Designing a minibinder against an EscE/YscE/SsaE family co-chaperone

The binder covered a mostly helical surface where nonpolar side chains lay among charged ones. This surface belonged to a type III secretion system needle protein co-chaperone of the EscE/YscE/SsaE family, from Cupriavidus, and the 89-residue minibinder met it with its first two helices.

Target sequence: MEPTSSNTPPPALYGTEIECRLAEDSDGALRKQLRAELARARRSIDAQLRAPQTPEAFVRLTAMRELCLAGTRTVDKVWRRLAAQRA

Starting binder sequence: SEEEELEEALEDLKEFYEVVERVFKVFGFEGIPEFPKKVIKLRAELQIISFSKLDEEATRILKEFLENIDTEEGQEEFLRKMREYLERR

This is the structural model for those sequences.
Amino acid sequence: MEPTSSNTPPPALYGTEIECRLAEDSDGALRKQLRAELARARRSIDAQLRAPQTPEAFVRLTAMRELCLAGTRTVDKVWRRLAAQRA
Amino acid sequence: SEEEELEEALEDLKEFYEVVERVFKVFGFEGIPEFPKKVIKLRAELQIISFSKLDEEATRILKEFLENIDTEEGQEEFLRKMREYLERR
Repeated sequence: MEPTSSNTPPPALYGTEIECRLAEDSDGALRKQLRAELARARRSIDAQLRAPQTPEAFVRLTAMRELCLAGTRTVDKVWRRLAAQRA
Repeated sequence: SEEEELEEALEDLKEFYEVVERVFKVFGFEGIPEFPKKVIKLRAELQIISFSKLDEEATRILKEFLENIDTEEGQEEFLRKMREYLERR
């Protein structure tokens, strides 16, 4: 049974095949794409944080911001590990 | 080395667990919006890649999490199992 919200293939950014895609990503195009998506999200969060926020909204935005930053570090680490395996 | 790779992967996994726990805590009763959930799924898939040759238990916990991330029960089960796993490591 296929996921309903993903029945139409989404961009390859978030899929069950990301492992294969990153392993084949010798020129780093997918790495760059994933980093760009996370950076765009982080910039949107930063823009919202420039305005006054309730304490609850601030905590939620900050958690999402950290998730994006940590995600970027993980993309880089996994890409480098897979690249080393190709060598 | 494999030992250094495992240590680094465990450090990343602990960071992932801590961030995910914080996200679940701050979104509590309302549940996780789709965007943070997509990022969590991406990170879980990347962690599975990291652990696929290193540790079967961590891989299993992460895969179960991905299958059940849309439910509160699945989220709670991930936090419990991953915390117990990390405490043993």

All structures and binding effects were computed rather than measured, and may be mistaken. Each round mutated the baseline, the best binder so far, and was compared with it.

Round 1 made P36V and I49K in helix 2, where Pro36 had touched target Met64 and Ile49 had rested against target Glu19, Val78 and Leu82. The pair was predicted to impair binding severely, and no reliable pose emerged. Placing a charge against valine and leucine may have been costly, though losing the proline could also have mattered.

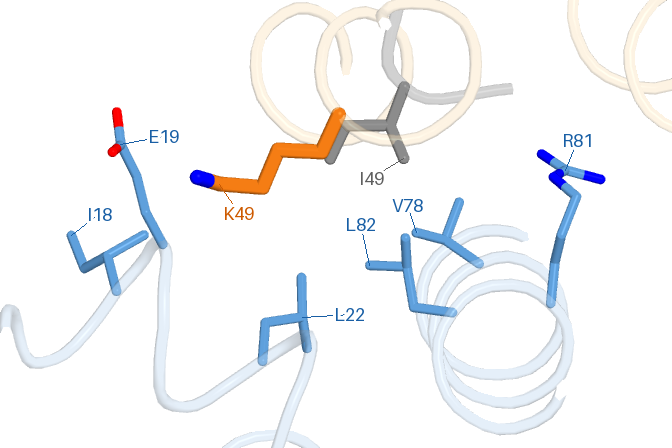
I49K near target Glu19, Val78 and Leu82, with the old side chain gray, the new one orange and target residues blue. Each close-up shows one of several predicted models, with close polar atoms joined by dashes; the text goes by what most predictions agree on, which may be fewer bonds.

Round 2 tried E45L in helix 2, replacing a glutamate that lay against target Ile18. This was predicted to diminish binding sharply. The binder's placement became uncertain, leaving no contacts to explain why leucine fared poorly beside a nonpolar neighbor.

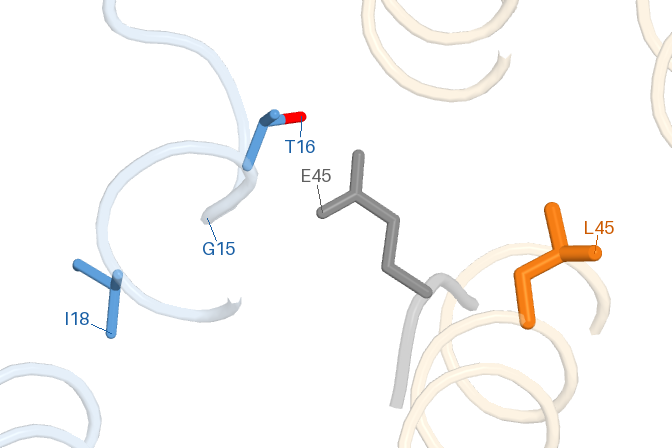
E45L with target Gly15, Thr16 and Ile18.

In round 3, R22N shortened a helix 1 residue that only grazed target Ala63. Predicted binding was essentially unchanged, and the mutation was not kept. Asparagine grazed the same alanine, suggesting that the position contributed little in this design.

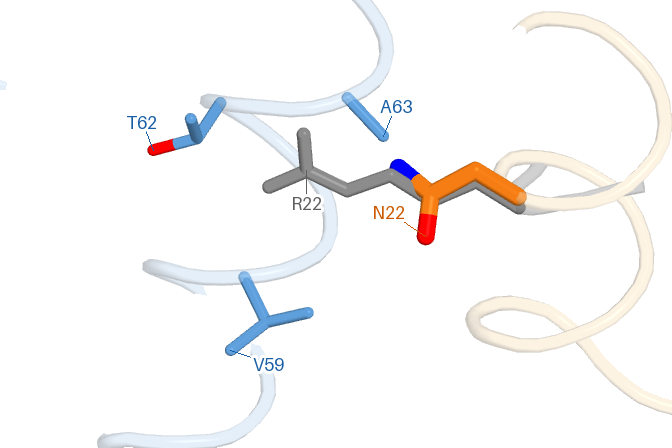
R22N beside target Val59, Thr62 and Ala63.

Round 4 combined K38W and I40E in helix 2. Lys38 had no lasting partner, whereas Ile40 leaned on target Leu67. The combination was predicted to impair binding greatly and gave no dependable complex. Glutamate pays heavily to shed water against a leucine, a plausible cause, but the bulky tryptophan could not be excluded.

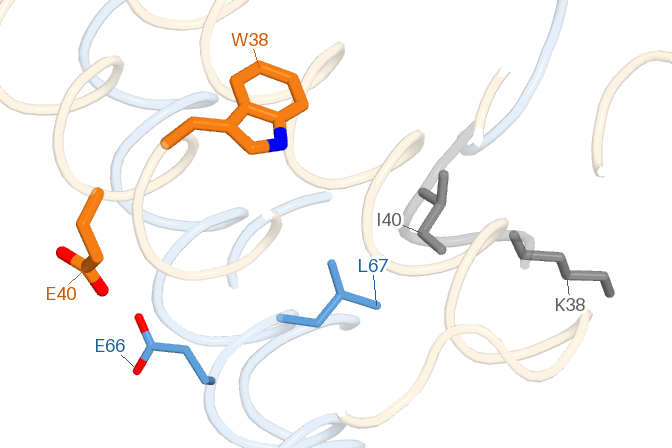
K38W and I40E, overlaid on the earlier pose, with target Glu66 and Leu67.

Round 5 paired F27Y with L42G. Phe27 in helix 1 sat against target Arg60 and Met64, while Leu42 in helix 2 brushed target Leu13, Ile18 and Leu34. Together they were predicted to diminish binding steeply, and the pose was unresolved. The added hydroxyl might have fitted poorly, or the flexible glycine might have loosened its helix.

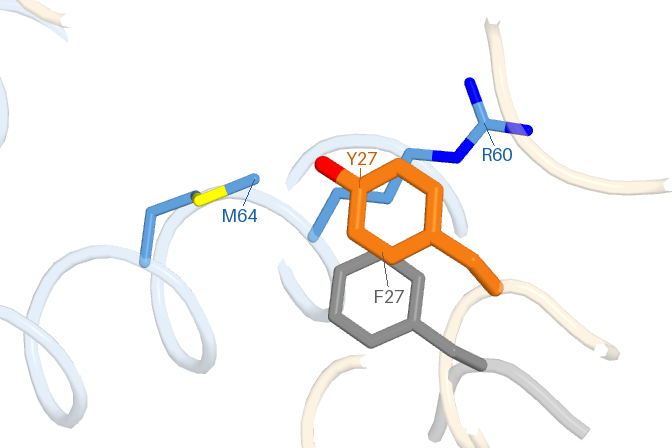
F27Y next to target Arg60 and Met64.

Round 6 introduced F35L and K37L in helix 2, where Phe35 contacted target Ala41 and Cys68 and Lys37 made no regular contact. Predicted binding held about level, so neither was adopted. Leu35 retained only Ala41 and Leu37 found no partner, hinting that the aromatic ring was dispensable.

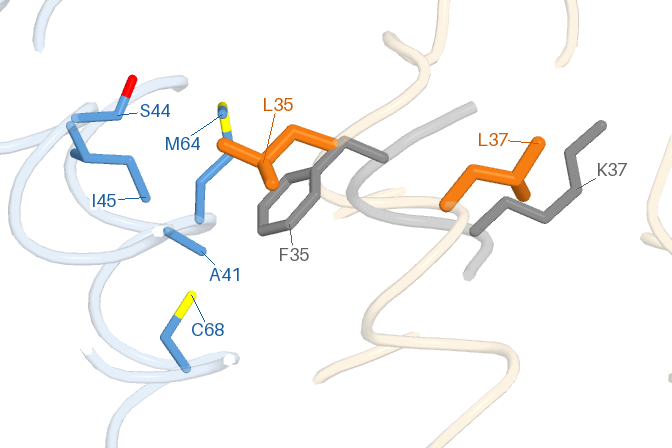
F35L and K37L with target Ala41, Met64 and Cys68.

Round 7 made E8F and D12S in helix 1. Glu8 skimmed target Lys77, and Asp12 lay against that lysine in a salt bridge, a close pairing of opposite charges. The mutations were predicted to impair binding. No trustworthy pose remained, perhaps because two negative charges near the lysine had gone.

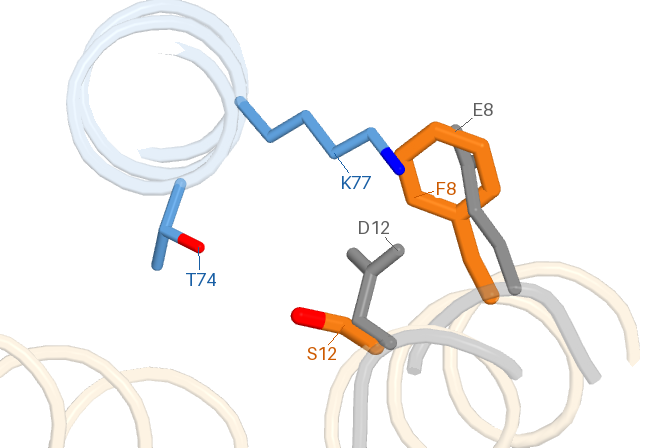
D12S and E8F near target Thr74 and Lys77.

In round 8, V19M changed a helix 1 valine touching target Glu66 and Leu67, and E45T changed the glutamate on target Ile18. Predicted binding hardly moved, and the baseline stood. Met19 kept both partners, Thr45 just reached target Gly15, and binder Glu30 lost its salt bridge to target Arg60. Given round 2, position 45 may have preferred a polar side chain.

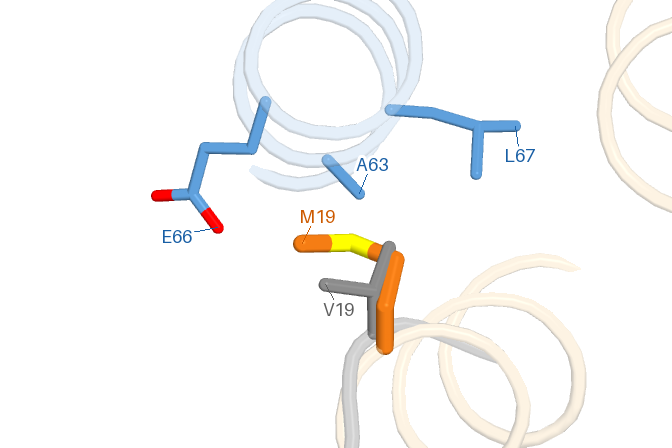
V19M with target Ala63, Glu66 and Leu67.

Round 9 tested E5I and K38I. Glu5 in helix 1 had rested on target Arg81, while Lys38 had been unengaged. This variant was predicted to diminish binding. Ile38 reached target Leu13, but Ile5 lost Arg81, and target Arg60 lost its backbone hydrogen bond with binder Val26 and its bridge with binder Glu30. The losses apparently outweighed the gain.

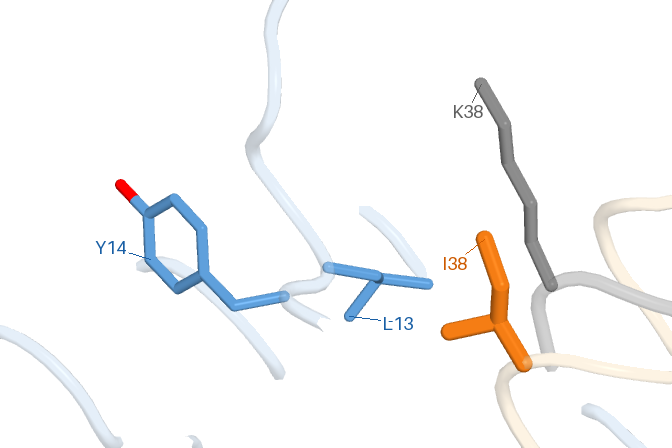
K38I beside target Leu13 and Tyr14.

Round 10 made F35Y, adding a hydroxyl to the ring that met target Ala41 and Cys68. Binding was predicted to stay much the same, and tyrosine was passed over. It kept Ala41 but not Cys68, and the binder's Glu30 bridge disappeared again, suggesting that neither lost contact was essential.

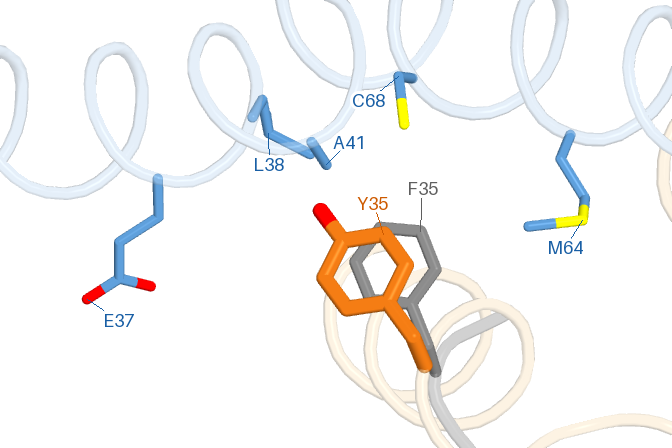
F35Y among target Leu38, Ala41, Met64 and Cys68.

Round 11 used I49W to enlarge the residue lying on target Glu19, Val78 and Leu82. Tryptophan was predicted to impair binding. It kept those partners and even hydrogen-bonded to Glu19, while the binder's Glu30 bridge was lost. These contacts did not readily explain the decline, though the ring may have been too bulky.

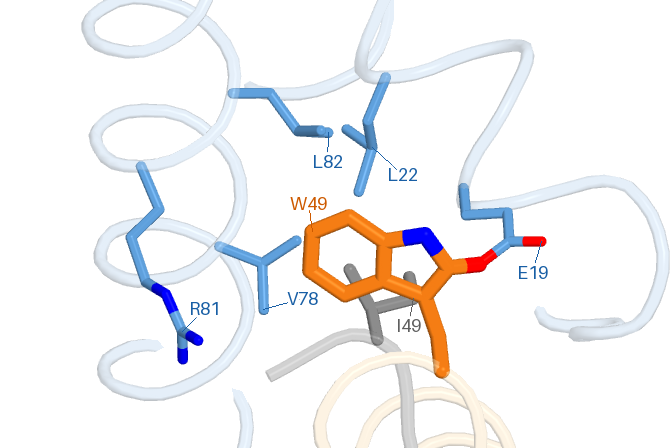
I49W with target Glu19, Val78 and Leu82.

Round 12 joined V26A to F35M. Val26 in helix 1 touched target Val59 and Arg60, with a backbone hydrogen bond to the latter, and Phe35 touched target Ala41 and Cys68. The pair was predicted to boost binding greatly and became the baseline. Ala26 preserved the valine's contacts, Met35 met target Ala41, Ile45 and Met64, and the binder's Glu30 bridge was absent. Flexible methionine may have followed this nonpolar patch more closely than a rigid ring, but neither mutation was tested alone.

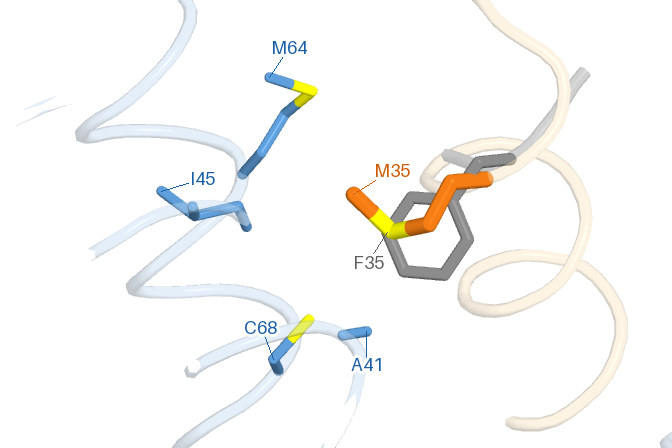
F35M among target Ala41, Ile45, Met64 and Cys68.

In round 13, K37L and S52K altered two helix 2 residues without persistent target contacts. They were predicted to improve binding, and both were carried forward. Leu37 remained unengaged, while Lys52 lay against target Glu19 and formed a salt bridge. That pairing was the likeliest explanation, although a contribution from Leu37 remained possible.

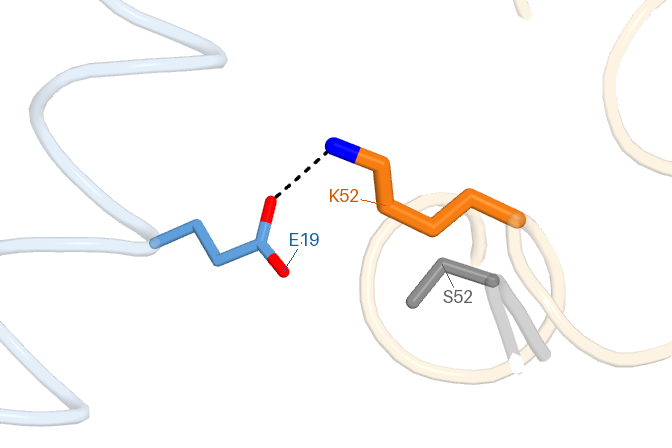
S52K beside target Glu19.

Round 14 applied D12R to the aspartate bridging target Lys77, and V19M to the valine on target Leu67. The result was predicted to diminish binding. Arg12 put a positive charge near Lys77, and Met19 touched target Leu67 and Ala70. Elsewhere, binder Glu8 settled against Lys77 and binder Ser50 gained a backbone hydrogen bond with target Arg81. Since V19M had been tolerated earlier, repulsion seemed the more probable cause.

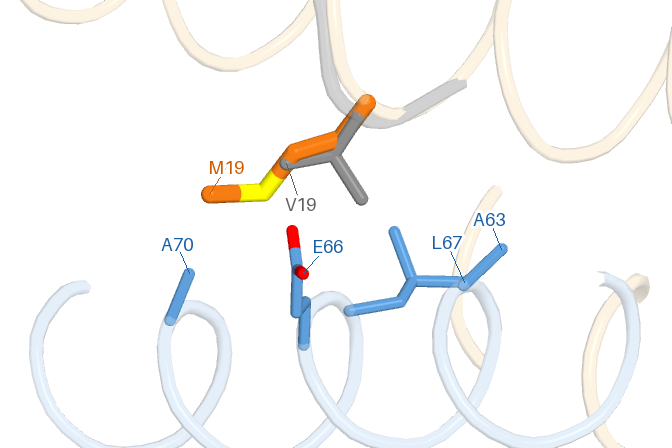
V19M near target Glu66, Leu67 and Ala70.

Round 15 placed P33D in the loop before helix 2, where proline had no consistent contact with the target. The mutation was predicted to impair binding. Aspartate had none either, so contacts offered no explanation. Proline's restricted backbone might have helped position the helices.

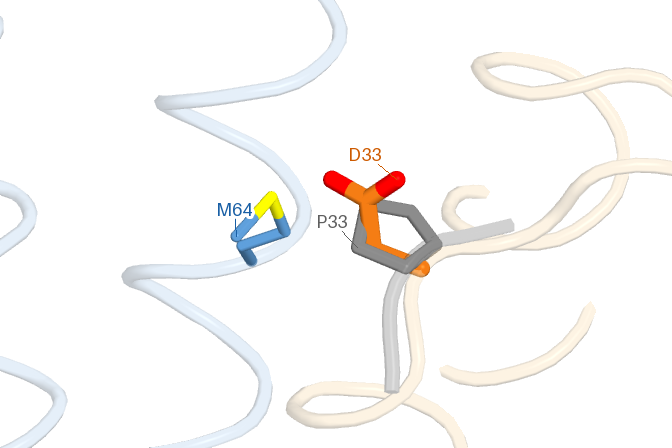
P33D with target Met64.

Round 16 combined D12G and R22M. Asp12 paired with target Lys77, and Arg22 by now rested on target Ala63. These changes were predicted to diminish binding substantially. Met22 stayed on Ala63, but Gly12 lost touch with the target. The missing bridge, and glycine's tendency to destabilize helices, could both have contributed.

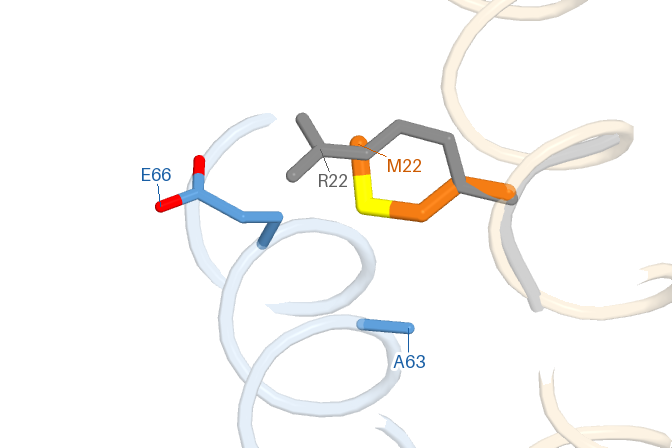
R22M beside target Ala63 and Glu66.

Round 17 made D12A at the bridge to target Lys77, and A26Q at the contact with target Val59 and Arg60. The pair was predicted to impair binding heavily. Ala12 scarcely reached Lys77, and Gln26 kept Val59 and the backbone hydrogen bond but no longer nestled against Arg60. Every replacement of Asp12 had accompanied a decline, which implicated the bridge, although each came with a second mutation.

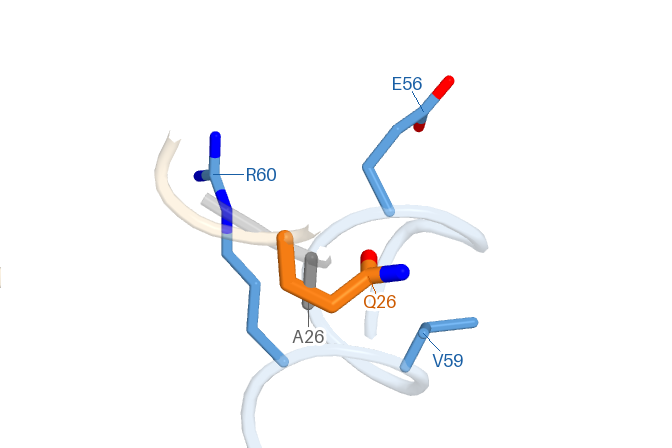
A26Q near target Glu56, Val59 and Arg60.

Round 18 introduced L42E and K52E, where Leu42 now leaned on target Leu34 and Lys52 paired with target Glu19. The two glutamates were predicted to diminish binding drastically, and the binder could not be placed reliably. Charge beside Leu34, repulsion from Glu19, or both may have been responsible.

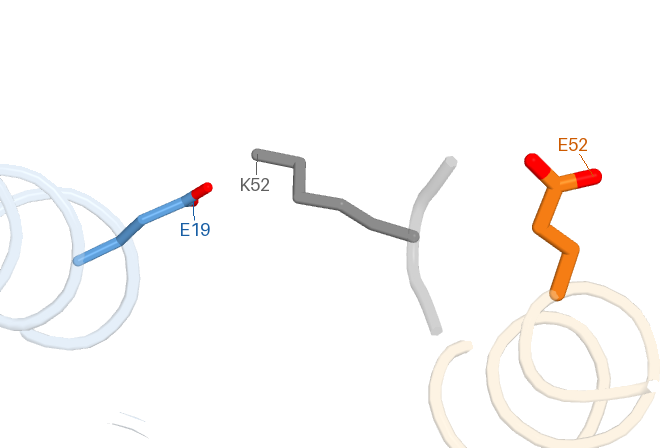
K52E, overlaid on the earlier pose, with target Glu19.

Round 19 tried R43I in helix 2. Arg43 lay over target Ala70 and Gly71, without the hydrogen bond to target Thr74 seen in the starting design. Isoleucine was predicted to improve binding and was kept. It covered Ala70, Gly71 and Thr74, so a compact nonpolar side chain probably suited these small, uncharged residues better than a long charged one.

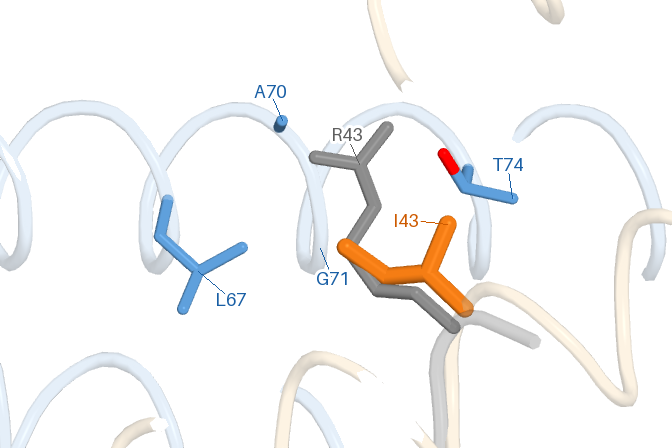
R43I with target Leu67, Ala70, Gly71 and Thr74.

The best design overall carried V26A, F35M, K37L, R43I and S52K. Together they were predicted to boost binding greatly over the start, and the interface was modelled with confidence.

Final binder sequence: SEEEELEEALEDLKEFYEVVERVFKAFGFEGIPEMPLKVIKLIAELQIISFKKLDEEATRILKEFLENIDTEEGQEEFLRKMREYLERR

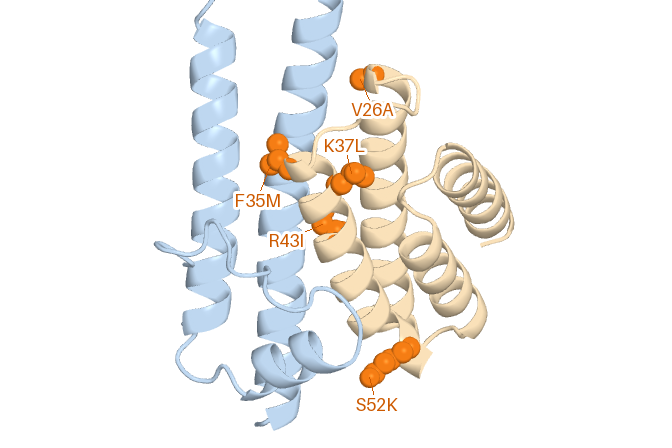
The whole final complex, with the target pale blue, the binder pale orange and side chains that differ from the start as orange spheres.

Against this target, the predictions favored a nonpolar core. Binder Ala26 and Phe27 lay around target Arg60, binder Met35 and Pro36 met target Met64, and binder Val19, Val23, Val39 and Ile40 surrounded target Leu67. Binder Ile43, Leu46 and Ile49 continued along the target helix from Ala70 to Leu82. Some of these positions were never varied, so their roles rested on the structure alone.

Around that core, the predictions favored complementary charges, most clearly binder Asp12 for target Lys77 and binder Lys52 for target Glu19. Binder Glu5, Glu15 and Arg22 also paired with target Arg81, Arg73 and Glu66, respectively. The predictions disfavored leucine at binder position 45, tryptophan at 49 and aspartate in place of Pro33. On the less certain evidence of paired mutations, they also disfavored charges at nonpolar positions 40, 42 and 49, like charges across the interface, and glycine within the helices.